Biochemist: What is the target?

Structural biologist: A DUF952 domain-containing protein from Demequina, possibly just one domain of it. The site combines helical patches, a short strand and neighbouring loops.

Biochemist: The target sequence is: MTILHVTRRTDWEAGRDAGSYELSGRDLTLADEGFIHFSYPHQCAATAARIWPDQPADLVVLVVDEEKARGAGVEVVDEGSTELFPHLYGALLPAWVDDVLPATWVEGAFTW

The starting binder, an antibody Fv, is: VH: QVQLVQSGGGVVQPGRSLKLSCLASGYKSNSYDMNWVKQRPGRGLEWIGRIDMLDGATHYNQDFKDRFTISRDKSKNTLYLQMNSLRPEDTAVYYCARDQGYRKEDWGQGTLVTVSS VL: DIQMTQSPSTLSASVGDRVTITCKASENIKTRLSWYQQKPGKAPKLLIYGASKLQTGVPSRFSGSGSGTDFTLTISSLQPDDFATYYCGQRYSFTNTFGQGTKVEVK

Backbone model:
Amino acid sequence: MTILHVTRRTDWEAGRDAGSYELSGRDLTLADEGFIHFSYPHQCAATAARIWPDQPADLVVLVVDEEKARGAGVEVVDEGSTELFPHLYGALLPAWVDDVLPATWVEGAFTW
Amino acid sequence: QVQLVQSGGGVVQPGRSLKLSCLASGYKSNSYDMNWVKQRPGRGLEWIGRIDMLDGATHYNQDFKDRFTISRDKSKNTLYLQMNSLRPEDTAVYYCARDQGYRKEDWGQGTLVTVSS
Amino acid sequence: DIQMTQSPSTLSASVGDRVTITCKASENIKTRLSWYQQKPGKAPKLLIYGASKLQTGVPSRFSGSGSGTDFTLTISSLQPDDFATYYCGQRYSFTNTFGQGTKVEVK
Repeated sequence: MTILHVTRRTDWEAGRDAGSYELSGRDLTLADEGFIHFSYPHQCAATAARIWPDQPADLVVLVVDEEKARGAGVEVVDEGSTELFPHLYGALLPAWVDDVLPATWVEGAFTW
Repeated sequence: QVQLVQSGGGVVQPGRSLKLSCLASGYKSNSYDMNWVKQRPGRGLEWIGRIDMLDGATHYNQDFKDRFTISRDKSKNTLYLQMNSLRPEDTAVYYCARDQGYRKEDWGQGTLVTVSS
Repeated sequence: DIQMTQSPSTLSASVGDRVTITCKASENIKTRLSWYQQKPGKAPKLLIYGASKLQTGVPSRFSGSGSGTDFTLTISSLQPDDFATYYCGQRYSFTNTFGQGTKVEVK
């Protein structure tokens, strides 16, 4: 199943270059949260609007096949209070990222 | 350094209202859930409900939904339980608890509410 | 709502005993079950999450097993600090539920 993570381009590039992406969400680390926040494709736009209401221009969408993470022994767990979202319980390795899509805001809608 | 500090308990007469507070500190994110849990003297744990601290969405145990309301103030990092039309069976310790995924939970110290004429 | 049934309700044991507590869910909850320890006057303490995973700082004499509907908490060699009430709780649905509790007391 494809899962998506929205982050700043520079934050992704730092994690890629280090061989390990360890941020969980906007200004949060994996260590702070215990997991990395992901979304399914149908959840991505609404989640981005909620987390990034200031609509910055430098966001990217990391496209991940959750089976690559699971194959390496890292849990992906569906959790949430009103809607279930995939949570990655470990660092994201660059090898698991199938694509990095630039994102834009079109009339307030997150587009990727 | 995560801490949940509860307040607002006490002795009240039947039919009155009471609002409990739970102050959260040491958390960097508001993307977590807060819960209220009731425990009557000598009895087990009973989940009252949950609020998503980010979007304010709530879920309730149906037994409490008509008299109890969960809310939060994001700017003060404070969770509330509004309890109306209190009855003697509402005498209990009330806990707030924080969920950050299924692996992390933090619990407040509990607040005693006594409903007595 | 998913009902959680614990057994036994009360258990008398001596230091050194193996203690087994069971929890049955009314529906398949996969492994989304937690075990809690509570001592008088204190908040519950998370012991085990995900049915079998020990929380940081919990002694290794505690273990959990099971999946689906049937779950077990085991204390391999009971210590004086382990006399307490134990709860299971499910976190699978949007409405949380607890078992009724198991009091482990001195024989």

Structural biologist: H: and L: mark the binder's heavy and light chains, each numbered sequentially; unprefixed residues are the target's. All structures and binding outcomes here are computed, not measured.

Biochemist: The first candidate has H:D33A and H:L54F. H:Asp33 hydrogen-bonds to Ser81, and H:Leu54 grazes Arg50. Is the complex predicted to be more or less stable?

Structural biologist: More stable, so this becomes the incumbent, the design that candidates build on and are compared with. H:Phe54 packs against Arg50 and Ile51, while H:Ala33 only brushes Ser81. The larger nonpolar surface may outweigh several lost hydrogen bonds to Ser81, though neither replacement is tested alone.

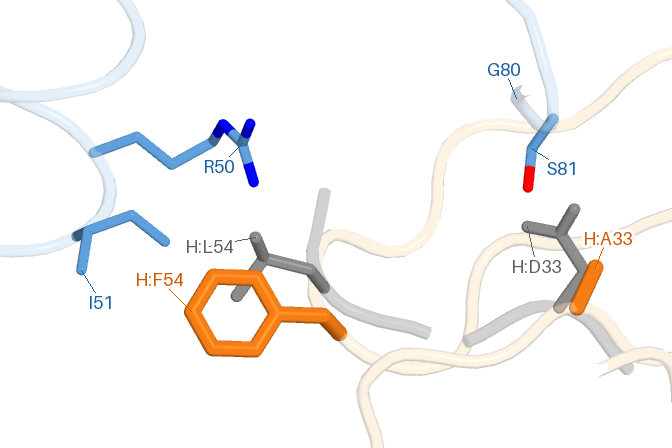
H:L54F and H:D33A near Arg50, Ile51 and Ser81, with old side chains gray, new ones orange and target residues blue. Throughout, dashed lines are the polar contacts of just the one model drawn; the text goes by what most predictions agree on, which may be fewer bonds.

Biochemist: Next are L:K53N and L:T95D. L:Lys53 forms a salt bridge with Glu75; L:Thr95 has no steady target contact. Does predicted binding improve or worsen?

Structural biologist: It improves, and both are kept. Neither new residue touches the target steadily, so the contacts don't explain the gain, though that salt bridge seems dispensable.

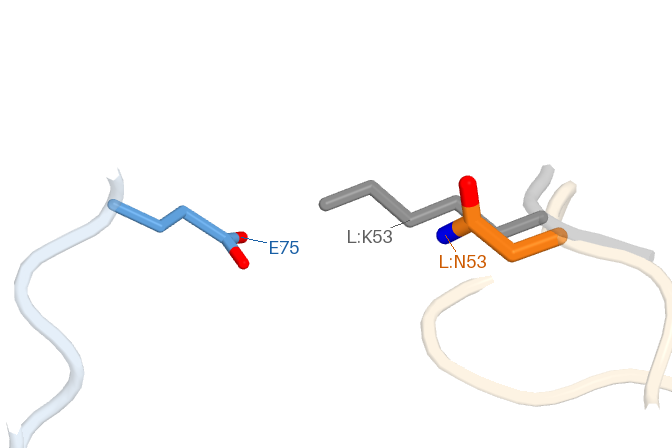
L:K53N beside Glu75.

Biochemist: In CDR-H3, H:Gly101 lies lightly against Phe35, Glu79 and Tyr89, while H:Arg103 pairs with Glu75 and packs against Tyr89. How do H:G101H and H:R103P change predicted binding?

Structural biologist: They erode it severely, leaving no reliable pose. Histidine may crowd a tight spot, while proline removes the charge and restricts the backbone. Either could be responsible.

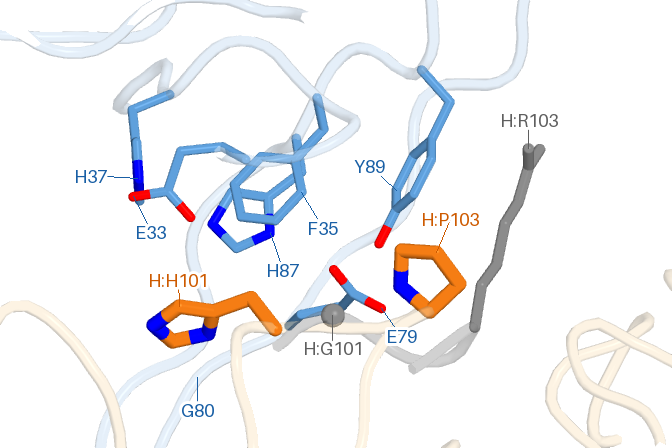
H:G101H and H:R103P amid target residues including Phe35, Glu79 and Tyr89.

Biochemist: Take H:G101I alone, replacing that same lightly touching glycine. Is the prediction better, worse or a tie?

Structural biologist: Far worse, again without a trustworthy pose. The loop probably has no room for bulk here, or needs a backbone shape that glycine adopts easily.

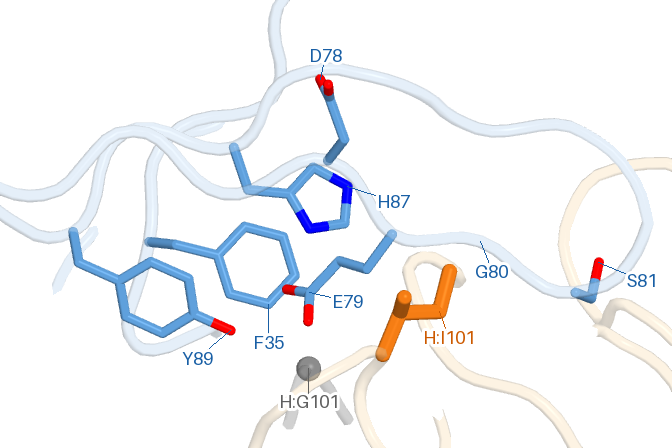
H:G101I laid onto the earlier design's pose, near Phe35, Glu79 and Tyr89.

Biochemist: H:Tyr102 hydrogen-bonds to Glu75, packs against Glu75, Val77 and Tyr89, and bonds through its backbone to Glu79 and Tyr89. L:Phe94 rests on the loop from Ser81 to Leu84. With H:Y102H and L:F94Y, does predicted stability rise or fall?

Structural biologist: It falls sharply, and no convincing pose emerges. Histidine may not reach as far as tyrosine, and the added light-chain hydroxyl may fit poorly, but their effects can't be separated.

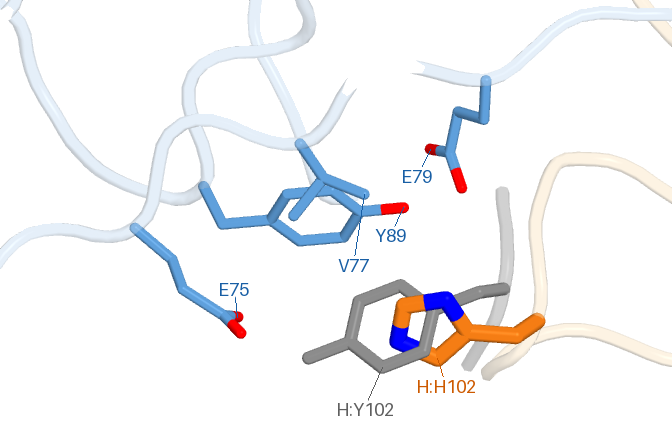
H:Y102H laid onto the earlier design's pose, near Glu75, Val77, Glu79 and Tyr89.

Biochemist: H:Asp99, in CDR-H3, has no steady target contact. Should H:D99E help or hurt binding?

Structural biologist: It is predicted to help, and joins the incumbent. Glutamate makes no steady contact either, and H:Ser29 loses its packing on Leu28. An effect on loop shape is possible, but the contacts offer no explanation.

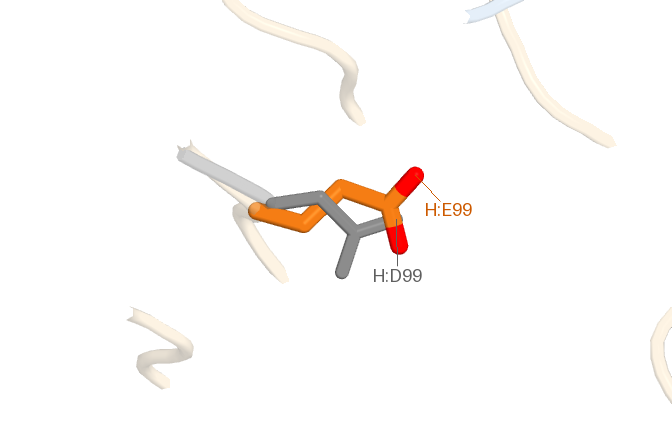
H:D99E, with no target residue close enough to draw.

Biochemist: H:Thr58, in CDR-H2, just grazes Thr82. What is H:T58N expected to do to binding?

Structural biologist: Leave it about as is, so the incumbent stays. Asparagine grazes Thr82 too, suggesting that this peripheral position accepts either small polar residue.

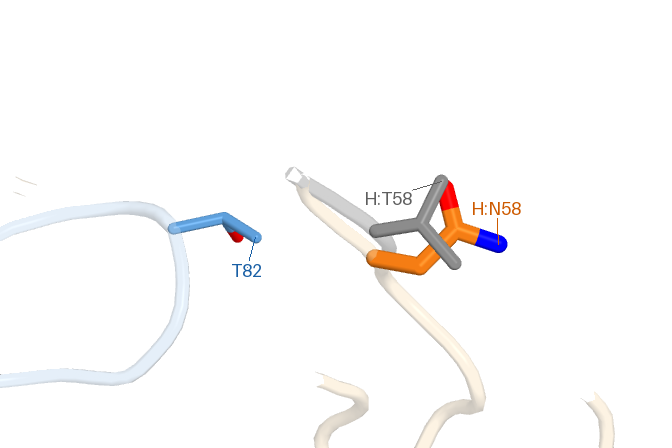
H:T58N beside Thr82.

Biochemist: H:Y102R replaces the tyrosine lying against Glu75, Val77 and Tyr89, and L:R32I replaces an arginine brushing Val77 and Asp78. How would you tag the prediction?

Structural biologist: Much worse. H:Arg102 forms a salt bridge with Glu75 and keeps the backbone bonds and much of the packing, while L:Ile32 has no steady contact. CDR-H2 loses packing on Ser81 and Thr82. A flexible chain may substitute poorly for the ring, though the light-chain replacement could also contribute.

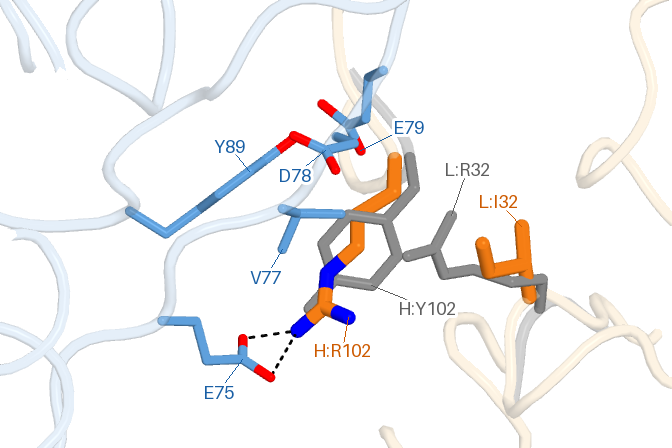
H:Y102R and L:R32I near Glu75, Val77, Asp78, Glu79 and Tyr89.

Biochemist: H:His59 skims Thr82. H:Gln100 packs against Glu33 and hydrogen-bonds to the backbone of Asp32 and Glu33. Would H:H59N with H:Q100I make the modelled complex more or less stable?

Structural biologist: Less stable, so neither is kept. H:Asn59 skims Ser81, and H:Ile100 packs against Glu33 and Phe35, but its side chain cannot hydrogen-bond. That loss may matter, as may reduced CDR-H2 packing on Ser81 and Thr82.

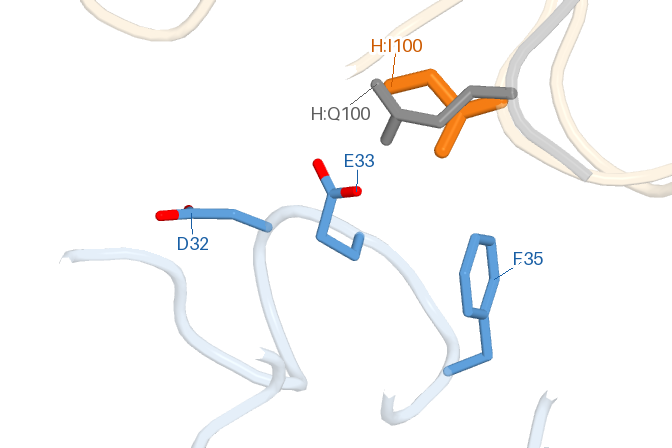
H:Q100I near Asp32, Glu33 and Phe35.

Biochemist: Does H:Q100N alone, shortening that glutamine bonded to Asp32 and Glu33, improve or worsen predicted binding?

Structural biologist: Neither; it looks neutral, and glutamine stays. Asparagine hydrogen-bonds to Glu33 and packs against Phe35, so keeping an amide seems to preserve what matters.

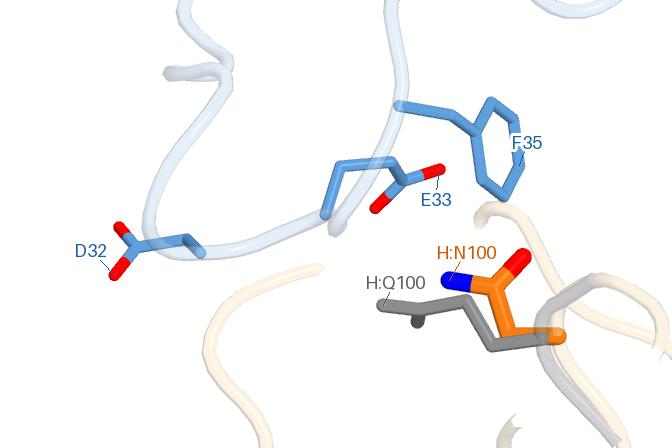
H:Q100N near Asp32, Glu33 and Phe35.

Biochemist: H:Y102F removes the hydroxyl from the tyrosine bonded to Glu75, and L:F94Y adds one to the ring on the Ser81 loop. What is the predicted effect?

Structural biologist: Binding erodes badly, with no dependable pose. Losing the Glu75 bond could be costly, but L:F94Y is also in the earlier histidine candidate, so the blame remains uncertain.

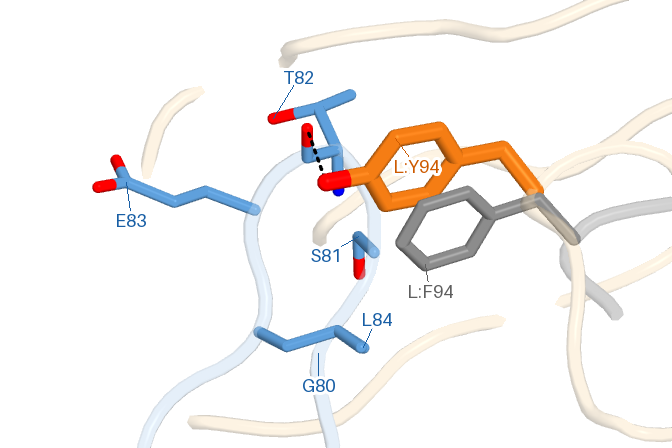
L:F94Y beside the loop from Gly80 to Leu84.

Biochemist: Now H:S31F, H:E105T and L:N96S. H:Ser31 lightly touches Glu33 and His37; the other two have no steady contact. Better, worse or tied in the prediction?

Structural biologist: Better, and all three enter the incumbent. H:Phe31 packs against Leu28 and Ile51, while H:Thr105 and L:Ser96 make no steady contact. H:Asp52 regains a hydrogen bond to Ser81, though H:Gln100 loses its bonds to the target's backbone. Covering two hydrophobic side chains is a plausible benefit, but no candidate isolates it.

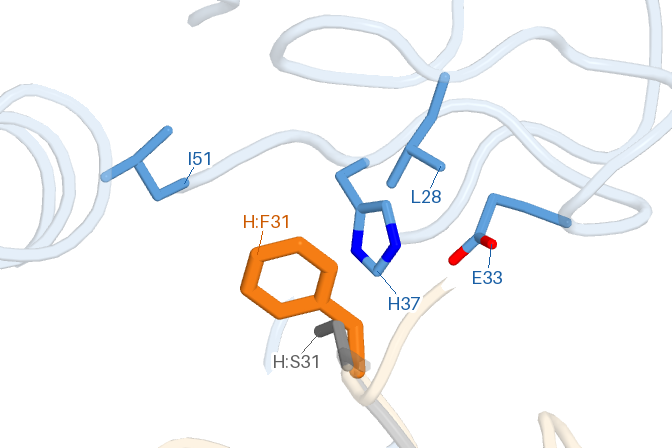
H:S31F near Leu28, Glu33, His37 and Ile51.

Biochemist: H:Asp52 bonds to and packs against Ser81, and L:Phe94 covers Ser81 through Leu84. With H:D52G and L:F94Y, is the complex expected to gain or lose stability?

Structural biologist: It loses a great deal, and the pose becomes unreliable. Both replacements alter the hold on the same target loop. Every candidate with L:F94Y lacks a credible pose, which makes it suspect, although it always comes with another change.

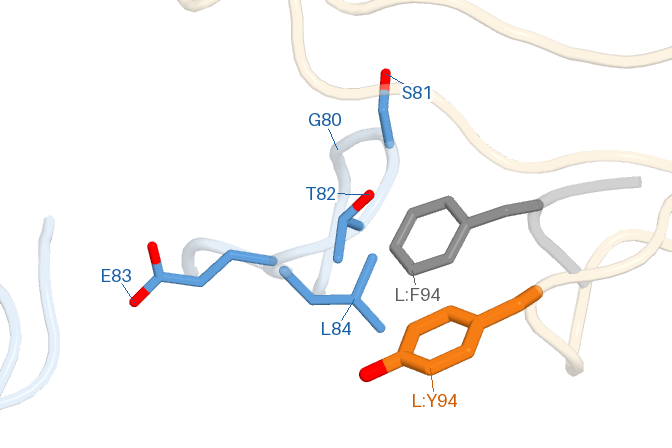
L:F94Y near Ser81, Thr82, Glu83 and Leu84.

Biochemist: H:D52S alters that Ser81 partner, and H:R103K replaces the arginine against Glu75 and Tyr89. Does the pair strengthen or weaken predicted binding?

Structural biologist: It weakens it greatly. H:Lys103 keeps both the salt bridge and the packing, whereas H:Ser52 hardly reaches Ser81. That points toward the lost aspartate, without clearing lysine.

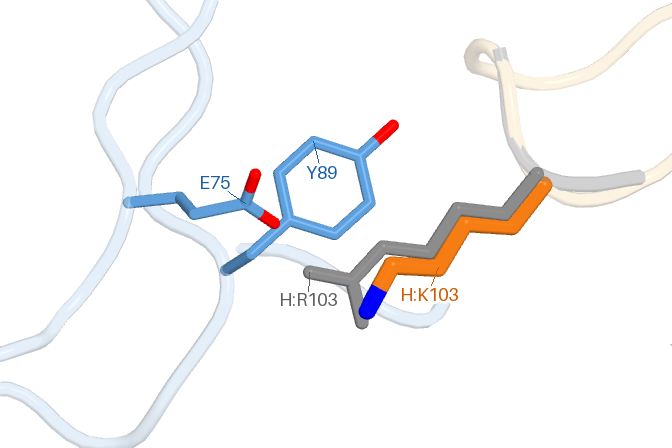
H:R103K beside Glu75 and Tyr89.

Biochemist: H:Ser29 packs against Leu28 and hydrogen-bonds to Glu33, and L:Phe94 still spans Ser81 to Leu84. What do H:S29W and L:F94Q do to modelled binding?

Structural biologist: They erode it heavily. H:Trp29 merely brushes Ile51, and neighbouring H:Lys28 loses its salt bridge with Asp32. L:Gln94 bonds to the backbone of Thr82 but packs against only that residue. Bulk may displace CDR-H1, while glutamine covers less than the ring.

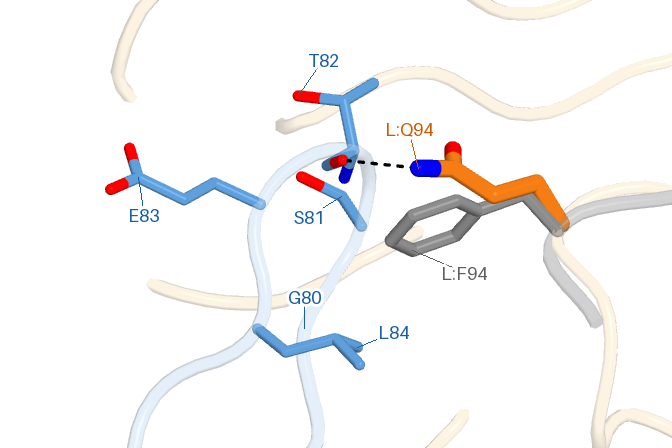
L:F94Q beside the loop from Gly80 to Leu84.

Biochemist: Consider H:Y102L alone, at the tyrosine contacting Glu75, Val77, Glu79 and Tyr89. Which tag does the prediction give it?

Structural biologist: Worse, by a wide margin. Leucine packs only against Glu79, the position's hydrogen bonds vanish, and H:Gln100 loses its packing too. Hydrophobicity alone seems insufficient; tyrosine's ring and hydroxyl probably help seat the whole loop.

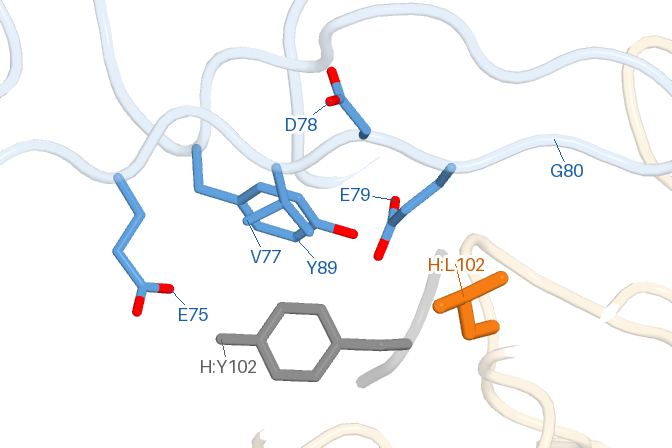
H:Y102L near Glu75, Val77, Glu79 and Tyr89.

Biochemist: H:S29T adds a methyl group to the serine touching Leu28 and Glu33. Is the predicted complex more or less stable?

Structural biologist: Less stable. Threonine only grazes Leu28 and lacks the Glu33 bond, and H:Phe31 loses its packing on Leu28. Together with the tryptophan candidate, this suggests little spare room.

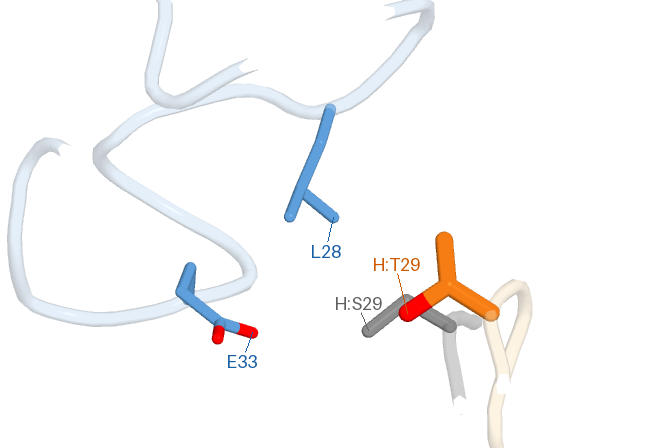
H:S29T near Leu28 and Glu33.

Biochemist: H:Gln100 now hydrogen-bonds to Glu33 and packs against it and Phe35. Does H:Q100R improve or worsen predicted binding?

Structural biologist: It worsens it markedly. Despite the nearby acidic residues, arginine finds no steady contact, and H:Tyr102 shifts from Glu75 and Val77 toward Phe35 and Gly80. Arginine is probably too long for a place that accepts either amide.

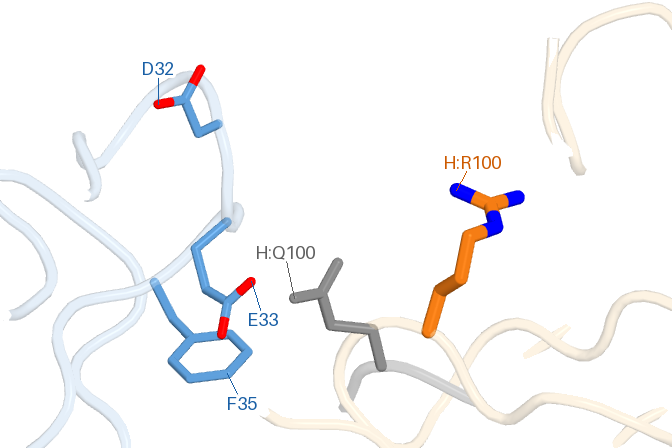
H:Q100R near Asp32, Glu33 and Phe35.

Biochemist: Which design comes out best overall?

Structural biologist: The incumbent carrying H:S31F, H:D33A, H:L54F, H:D99E, H:E105T, L:K53N, L:T95D and L:N96S. It is predicted to bind far better than the start, with a confidently modelled interface.

Its sequence is: VH: QVQLVQSGGGVVQPGRSLKLSCLASGYKSNFYAMNWVKQRPGRGLEWIGRIDMFDGATHYNQDFKDRFTISRDKSKNTLYLQMNSLRPEDTAVYYCAREQGYRKTDWGQGTLVTVSS VL: DIQMTQSPSTLSASVGDRVTITCKASENIKTRLSWYQQKPGKAPKLLIYGASNLQTGVPSRFSGSGSGTDFTLTISSLQPDDFATYYCGQRYSFDSTFGQGTKVEVK

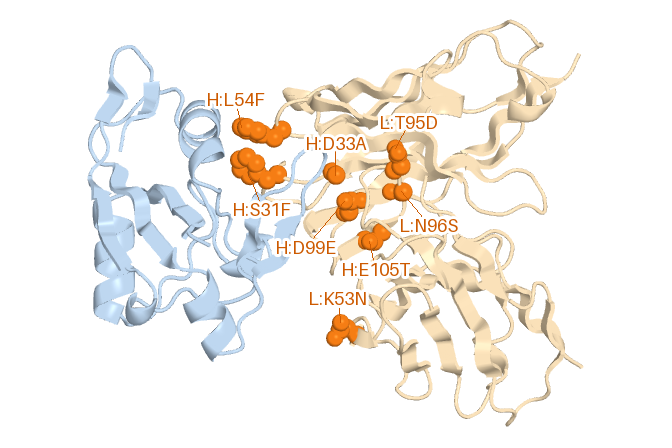
The whole final complex, with the target pale blue, the binder pale orange and side chains that differ from the start as orange spheres.

Biochemist: So what does this target want from a binder?

Structural biologist: In CDR-H3, the predictions favor an amide at H:100 beside Glu33 and Phe35, glycine at H:101, and tyrosine at H:102 against Glu75, Val77 and Tyr89. The best design also keeps H:Arg103 paired with Glu75.

Around the Ser81 loop, they favor keeping H:Asp52 for its hydrogen bond and L:Phe94 for broad packing, although both are only replaced alongside other changes. Near Leu28, Arg50 and Ile51, they favor phenylalanines at H:31 and H:54, each also introduced with other replacements. Beside those, small H:Ser29 fits against Leu28 and Glu33, and H:Lys28 pairs with Asp32.

The predictions argue against extra bulk at H:29 or H:101, losing H:Tyr102 and, less certainly, tyrosine at L:94. They also discourage adding positive charge just because the site is acidic: arginine at H:100 fares badly, while a candidate that gives up the L:Lys53 salt bridge improves.